# A nanobody against a bacterial Mut7-C domain-containing protein

The surface this nanobody covers is a face of β-strands, bordered by loops, a short helical stretch and the C-terminal tail. It belongs to a bacterial ubiquitin Mut7-C domain-containing protein, of which the sequence here may be just one domain.

Target sequence: MVKVKLHLHLARFGEMGNKEFTINYEENMTLESLLKKLRIPKEEVGMFVVNGRWQDKNYIILDKDSIEIFPVYLGG

Starting nanobody: QVQLVESGGGSVQAGGSLRLSCVASGDTFRIYLMGWFRQAPGKEREGVAALLVSSGTTYYADSVKGRFTVSLDNAKNTVYLQMNSLKPEDTALYYCAALVLLSLTDPDSPARTYWGQGTQVTVSA

Predicted complex (target, then binder):
Amino acid sequence: MVKVKLHLHLARFGEMGNKEFTINYEENMTLESLLKKLRIPKEEVGMFVVNGRWQDKNYIILDKDSIEIFPVYLGG
Amino acid sequence: QVQLVESGGGSVQAGGSLRLSCVASGDTFRIYLMGWFRQAPGKEREGVAALLVSSGTTYYADSVKGRFTVSLDNAKNTVYLQMNSLKPEDTALYYCAALVLLSLTDPDSPARTYWGQGTQVTVSA
């Protein structure tokens, strides 16, 4: 199982509206493909944190990872 | 209406240290996350370090973990980046950024990102 936390207004994309939830582990799933699975537009995301480390969209998710996603850019 | 102003950049030799500062100012605002990005010539901007204001939790890119420390002086709305054991590959324009809450009462509120103009760090071999 993989833990996911969506920060601030990204919470609206959470499972059942929850900002914290779990997903099943899938082999070779990246953070970018996680966004597609959750239907989060990539332009709304500014930072991925995995197990306390700042990671990029190409990071390959491992079983038992704890993922936090922060927004960036609300345009002016 | 938040302004971010970086300072502390400069030139040092490899192995040296620098301390960057970023001061946030403006009318009533509440910062959610504050941090540092950098961009070297010909490369994409990358995240360096960030601090979640509510908990003091810090996050670092793998390339700087153990060498850089981000900290906050909440009374001065100032975030610092202490850079030790600098390497030539740390040469970049360093930007401060802040996620600022649009609502002071909604914990899931939208936030706006503000950017500073950047401060240059040059590390010579």

Every structure, and every gain, loss or tie in binding, is a computational estimate rather than a measurement. Residues are numbered sequentially along each chain, not by an antibody scheme. Each variant makes one substitution in the reference, the best design up to that point.

## CDR3 and the strand face

Binder P107, in CDR3, only grazes target L8. Does P to M at position 107 reduce predicted affinity?

No, it seems steady, and the reference stays. M107 takes over the backbone hydrogen bond that binder D108 made with target H9, so one bond apparently just replaces another.

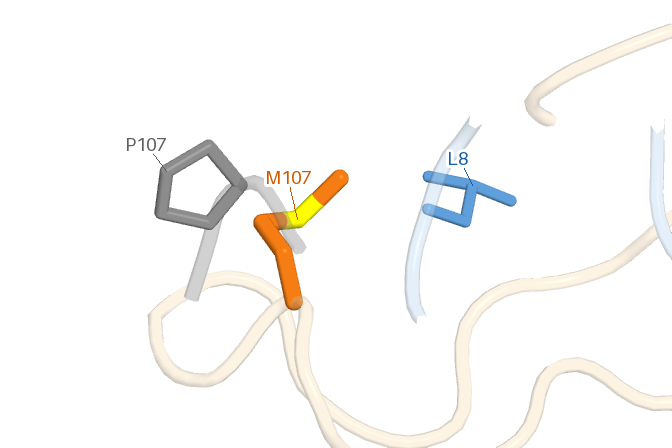
P to M at 107 near target L8, with the old binder laid onto the new pose; close-ups show old side chains gray, new ones orange and target residues blue. Each close-up shows one of several predicted models, with close polar atoms joined by dashes; some don't hold up in repeat predictions, and the text doesn't count them.

Also in CDR3, binder L99 rests against target P71. Does L to R at position 99 hurt or help modelled binding?

It hurts badly, and no reliable pose emerges. A charged side chain is probably hard to accommodate in this nonpolar spot.

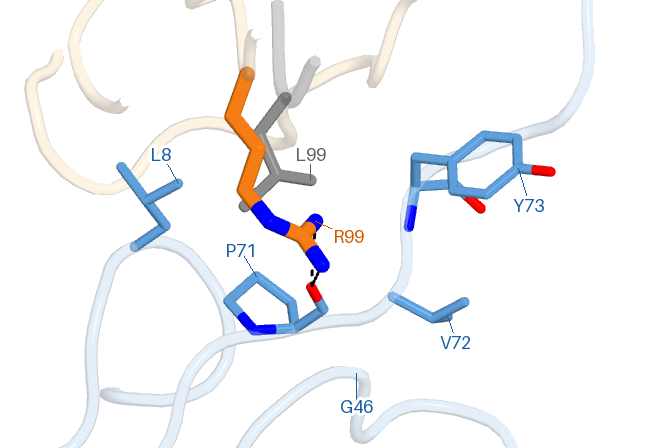
L to R at 99, with target L8, P71, V72 and Y73.

In CDR2, binder Y59 lies across target V49, G52 and F70. If the budget covers only variants predicted to bind better, does Y to K at position 59 qualify?

It doesn't; predicted binding falls sharply, leaving no trustworthy pose. Lysine likely makes a poor cover for this hydrophobic patch.

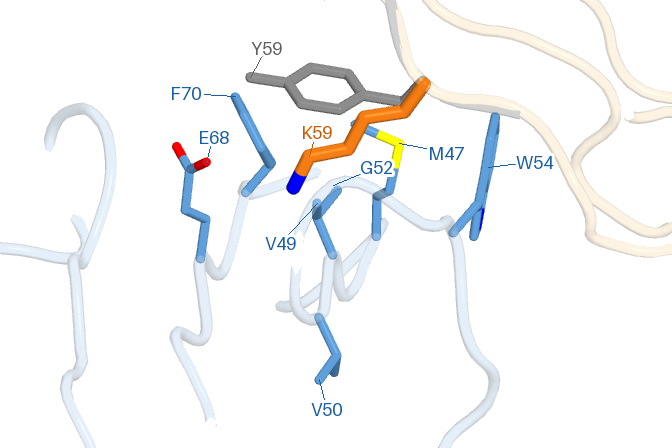
Y to K at 59, laid onto the earlier pose, with target V49, G52 and F70.

Does L to G at position 99, which removes the side chain touching target P71, lower predicted affinity?

Yes, it seems to drop. G99 keeps no stable contact. Binder Y32 gains a hydrogen bond to the P71 backbone but leaves target H7 and F70, suggesting that bulk at 99 helps seat neighboring residues.

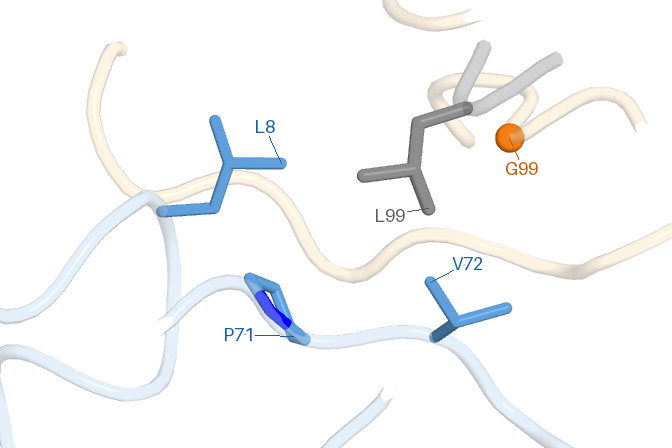
L to G at 99, with target L8, P71 and V72.

Binder Y32, in CDR1, hydrogen-bonds to target H7 and packs against H7, L8 and F70. Is Y to R at position 32 expected to help or hurt?

It hurts greatly in the model, which finds no dependable pose. Arginine can donate hydrogen bonds, but probably cannot reproduce the ring's fit.

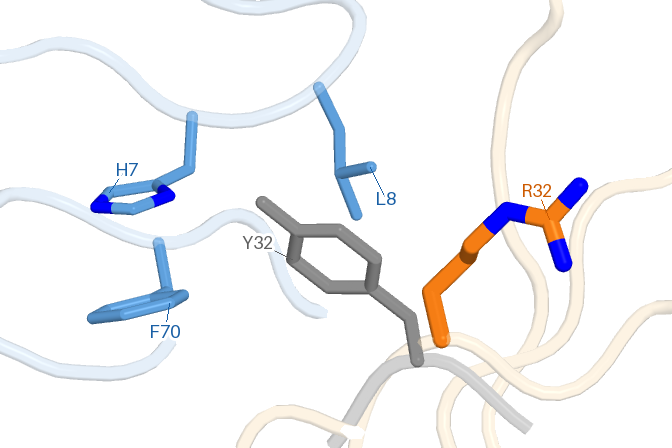
Y to R at 32, with target H7, L8 and F70.

Binder D108 forms a salt bridge with target K19 and a backbone hydrogen bond with H9. Does D to F at position 108 earn a place on a shortlist of predicted improvements?

No; modelled binding goes down. F108 keeps the backbone bond and touches target A11, while binder R112 gains target Y73 and Y32 loses its packing on H7. The added contacts apparently do not repay the lost salt bridge.

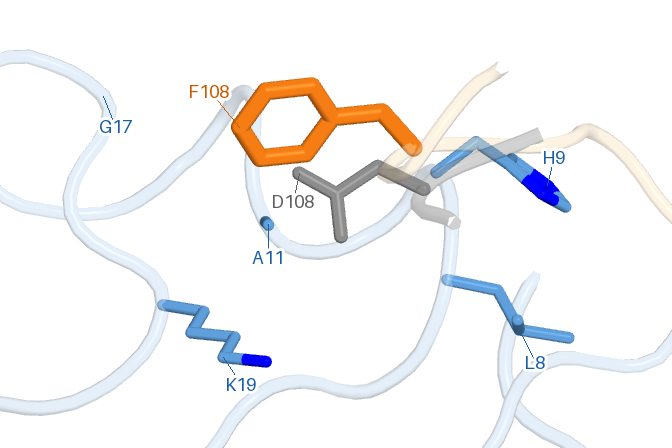
D to F at 108, with target H9, A11 and K19.

Does Y to F at position 59, on the ring covering target V49, G52 and F70, weaken predicted binding?

No, it seems about level, so tyrosine stays. F59 keeps all three contacts and adds target M47. The ring appears to matter more than its hydroxyl.

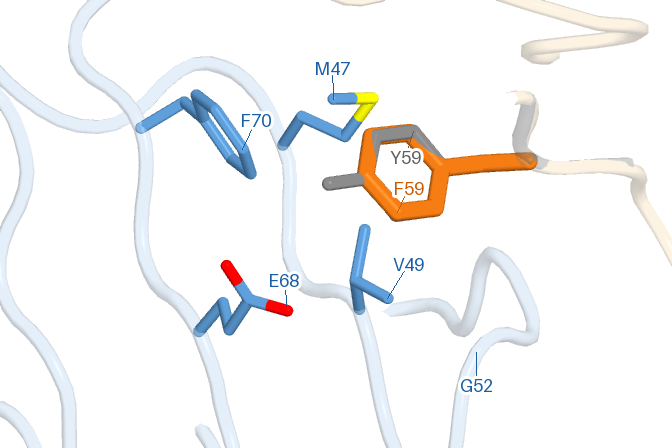
Y to F at 59, with target M47, V49, G52 and F70.

Binder L99 still leans on target P71. Would L to F at position 99 hurt or help computed binding?

It helps, and this variant becomes the reference. F99 packs against target M47 and Y73. Binder L52 now meets target H7, and Y59 gains W54 and a hydrogen bond to E68. Binder Y32, L33 and F37 give up target F70, M47 and W54, respectively. The larger ring plausibly fills the space better and reseats the interface.

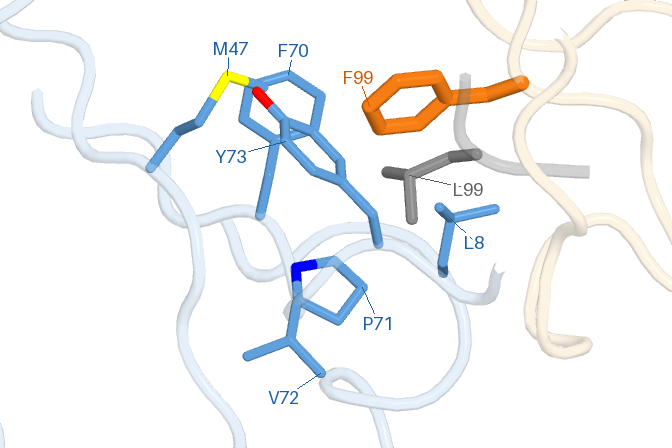
L to F at 99, with target M47, P71 and Y73.

Binder A111, in CDR3, sits against target L8. With funds only for predicted gains, is A to M at position 111 worth making?

It isn't; computed binding drops steeply. M111 keeps L8 and adds target Y73 and a backbone hydrogen bond with L74. Contacts shift elsewhere too, with binder Y32 and L52 both losing their packing on H7. The longer side chain may lever the binder out of place, so new contacts alone are a poor guide.

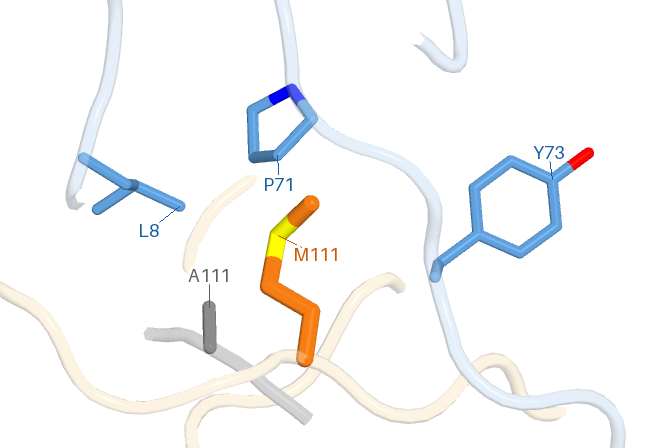
A to M at 111, with target L8, P71 and Y73.

## CDR2 and the tip of CDR3

Binder Y59 now touches target V49, G52, W54, E68 and F70, with a hydrogen bond to E68. Does Y to R at position 59 reduce predicted affinity?

Yes, it seems to fall a long way, and no credible pose is found. Although E68 offers an opposite charge, arginine fares like lysine, probably because the patch is mostly hydrophobic.

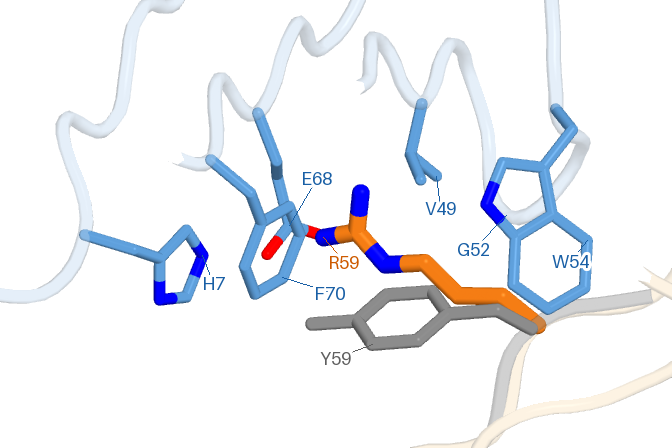
Y to R at 59, laid onto the earlier pose, with target V49, W54, E68 and F70.

Y to F at position 59 now removes the hydroxyl bonded to target E68. Does that hurt or help in the model?

Neither, and the reference is unchanged. F59 loses that bond and G52 but still packs against V49, W54, E68 and F70. Binder L52 gains target F70, and D62 bonds to target Q55. Again the ring seems to do most of the work.

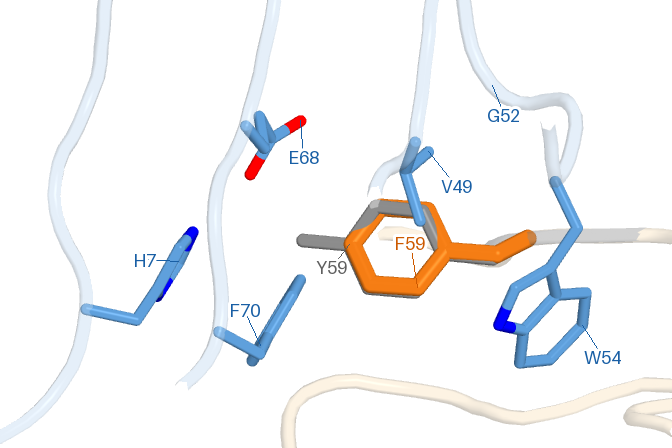
Y to F at 59, with target V49, W54, E68 and F70.

Binder S109, in CDR3, just brushes target L8 and H9. Does S to E at position 109 make the cut as a predicted improvement?

It doesn't; modelled binding is much weaker. E109 hardly reaches H9, binder D108 loses its H9 backbone bond and its contact with A11, and F99 leaves M47. Serine may matter for the loop's shape.

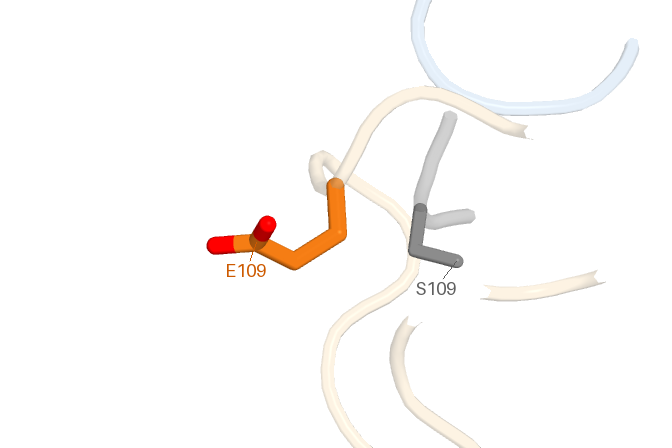
S to E at 109, with no target residue close enough to draw.

Binder T58, in CDR2, has only a glancing contact with target G52. Does T to L at position 58 lower expected affinity?

No, it seems to rise, and this variant is the new reference, carrying both L58 and F99. L58 is just as peripheral, while binder L33 loses target F70 and T113 loses its packing on Y73. The contacts do not explain the gain.

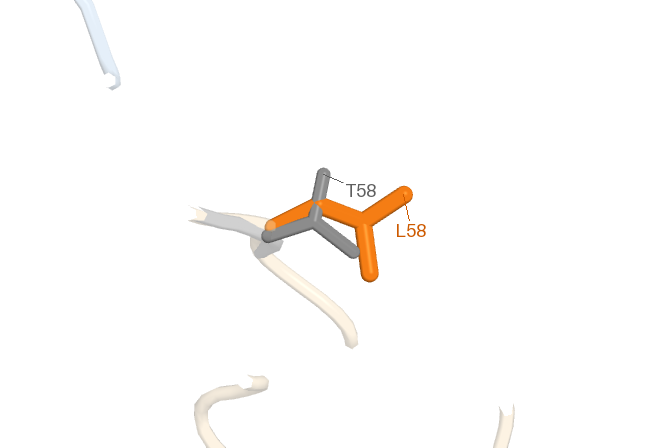
T to L at 58, with no target residue close enough to draw.

## Around target H7 and L8

Binder L52, in CDR2, rests on target H7. Does L to F at position 52 help or hurt predicted binding?

It hurts severely, with no convincing pose. Both residues are hydrophobic, so the rigid ring may simply be too bulky here.

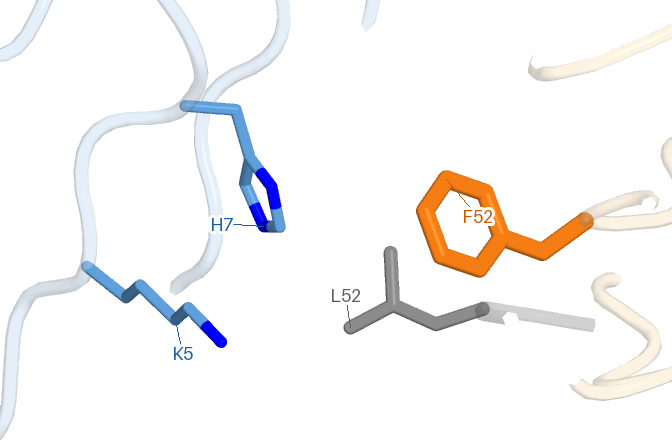
L to F at 52, with target K5 and H7.

Binder S109 remains at the fringe of target L8 and H9. Would a budget reserved for predicted gains cover S to W at position 109?

No; computed binding declines sharply. W109 packs against L8, and binder L33 and F99 pick up contacts, but Y59 loses G52 and D108 again loses its H9 backbone bond and A11. Two very different larger residues cause the same disruption, suggesting that the loop needs a small one.

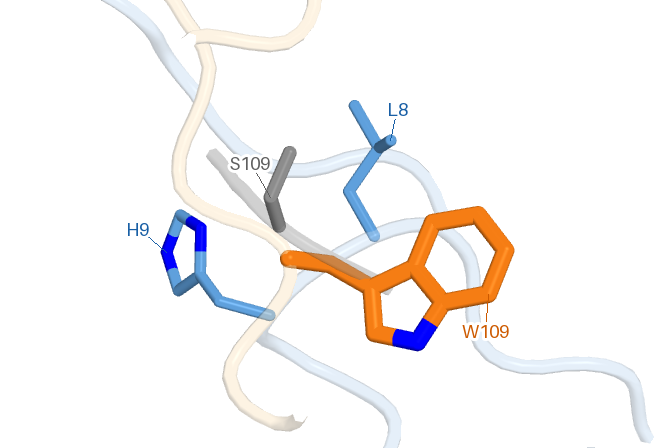
S to W at 109, with target L8 and H9.

Binder Y32 hydrogen-bonds to target H7 and packs against H7 and L8. Does Y to N at position 32 reduce modelled affinity?

Yes, apparently by a lot, and the pose becomes uncertain. As with arginine, hydrogen-bonding ability seems no substitute for tyrosine's shape.

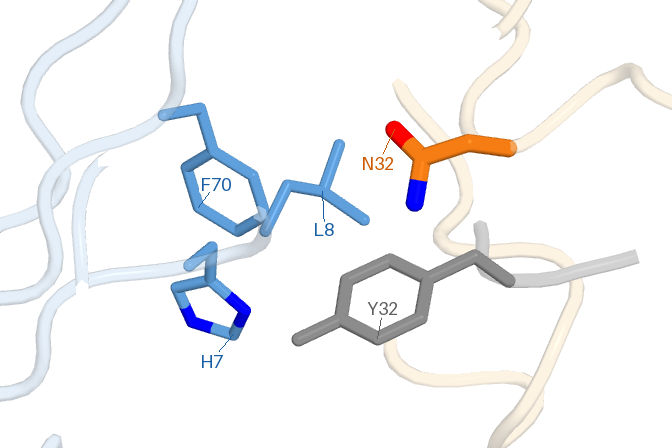
Y to N at 32, with target H7, L8 and F70.

Binder F99 contacts target M47 and Y73. With L58 present, does F to L at position 99 hurt or help predicted binding?

It hurts greatly. L99 settles against L8 and P71, and binder Y32 and L33 regain earlier contacts. However, L52 leaves H7, Y59 leaves W54, and binder Y60 loses a backbone hydrogen bond with G52. This supports the idea that F99 seats the whole interface.

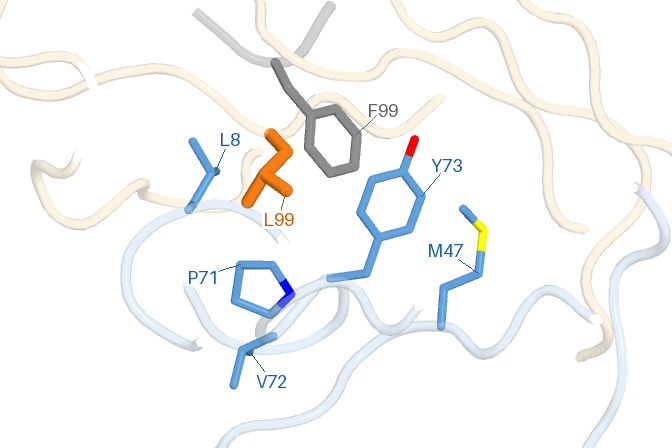
F to L at 99, with target L8, M47, P71 and Y73.

## What the target wants

The best design combines T to L at position 58 with L to F at position 99. It is predicted to bind far better than the start, with a confidently modelled interface.

Final nanobody: QVQLVESGGGSVQAGGSLRLSCVASGDTFRIYLMGWFRQAPGKEREGVAALLVSSGTLYYADSVKGRFTVSLDNAKNTVYLQMNSLKPEDTALYYCAAFVLLSLTDPDSPARTYWGQGTQVTVSA

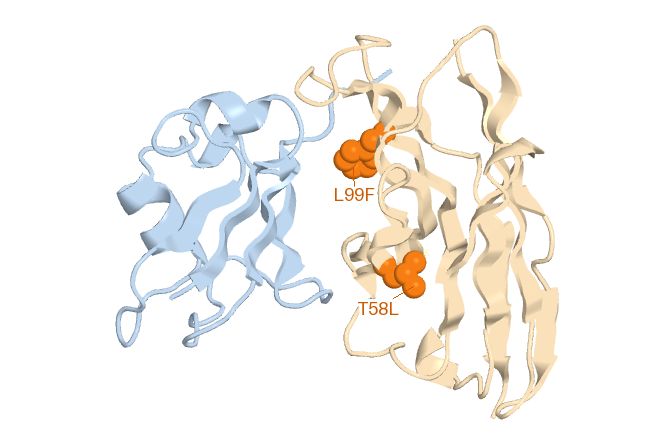
The final complex, with the target pale blue, the binder pale orange and the substituted side chains at 58 and 99 as orange spheres.

The predictions favor aromatic rings at three binder positions: tyrosine at 32 against target H7 and L8, tyrosine or phenylalanine at 59 over V49, W54 and F70, and phenylalanine at 99 against M47 and Y73. They also favor leucine at 52 beside H7, aspartate at 108 paired with K19, and leucine at 58, though its role is unclear.

Several contacts go untested: binder Y60's backbone bonds with target G52 and W54, D62's salt bridge with R53, and R112, T113 and W115 along the target's tail.

The predictions argue against positive charge at 32, 59 or 99, smaller side chains at 32 or 99, and added bulk at 52, 109 or 111, even where that bulk makes new contacts.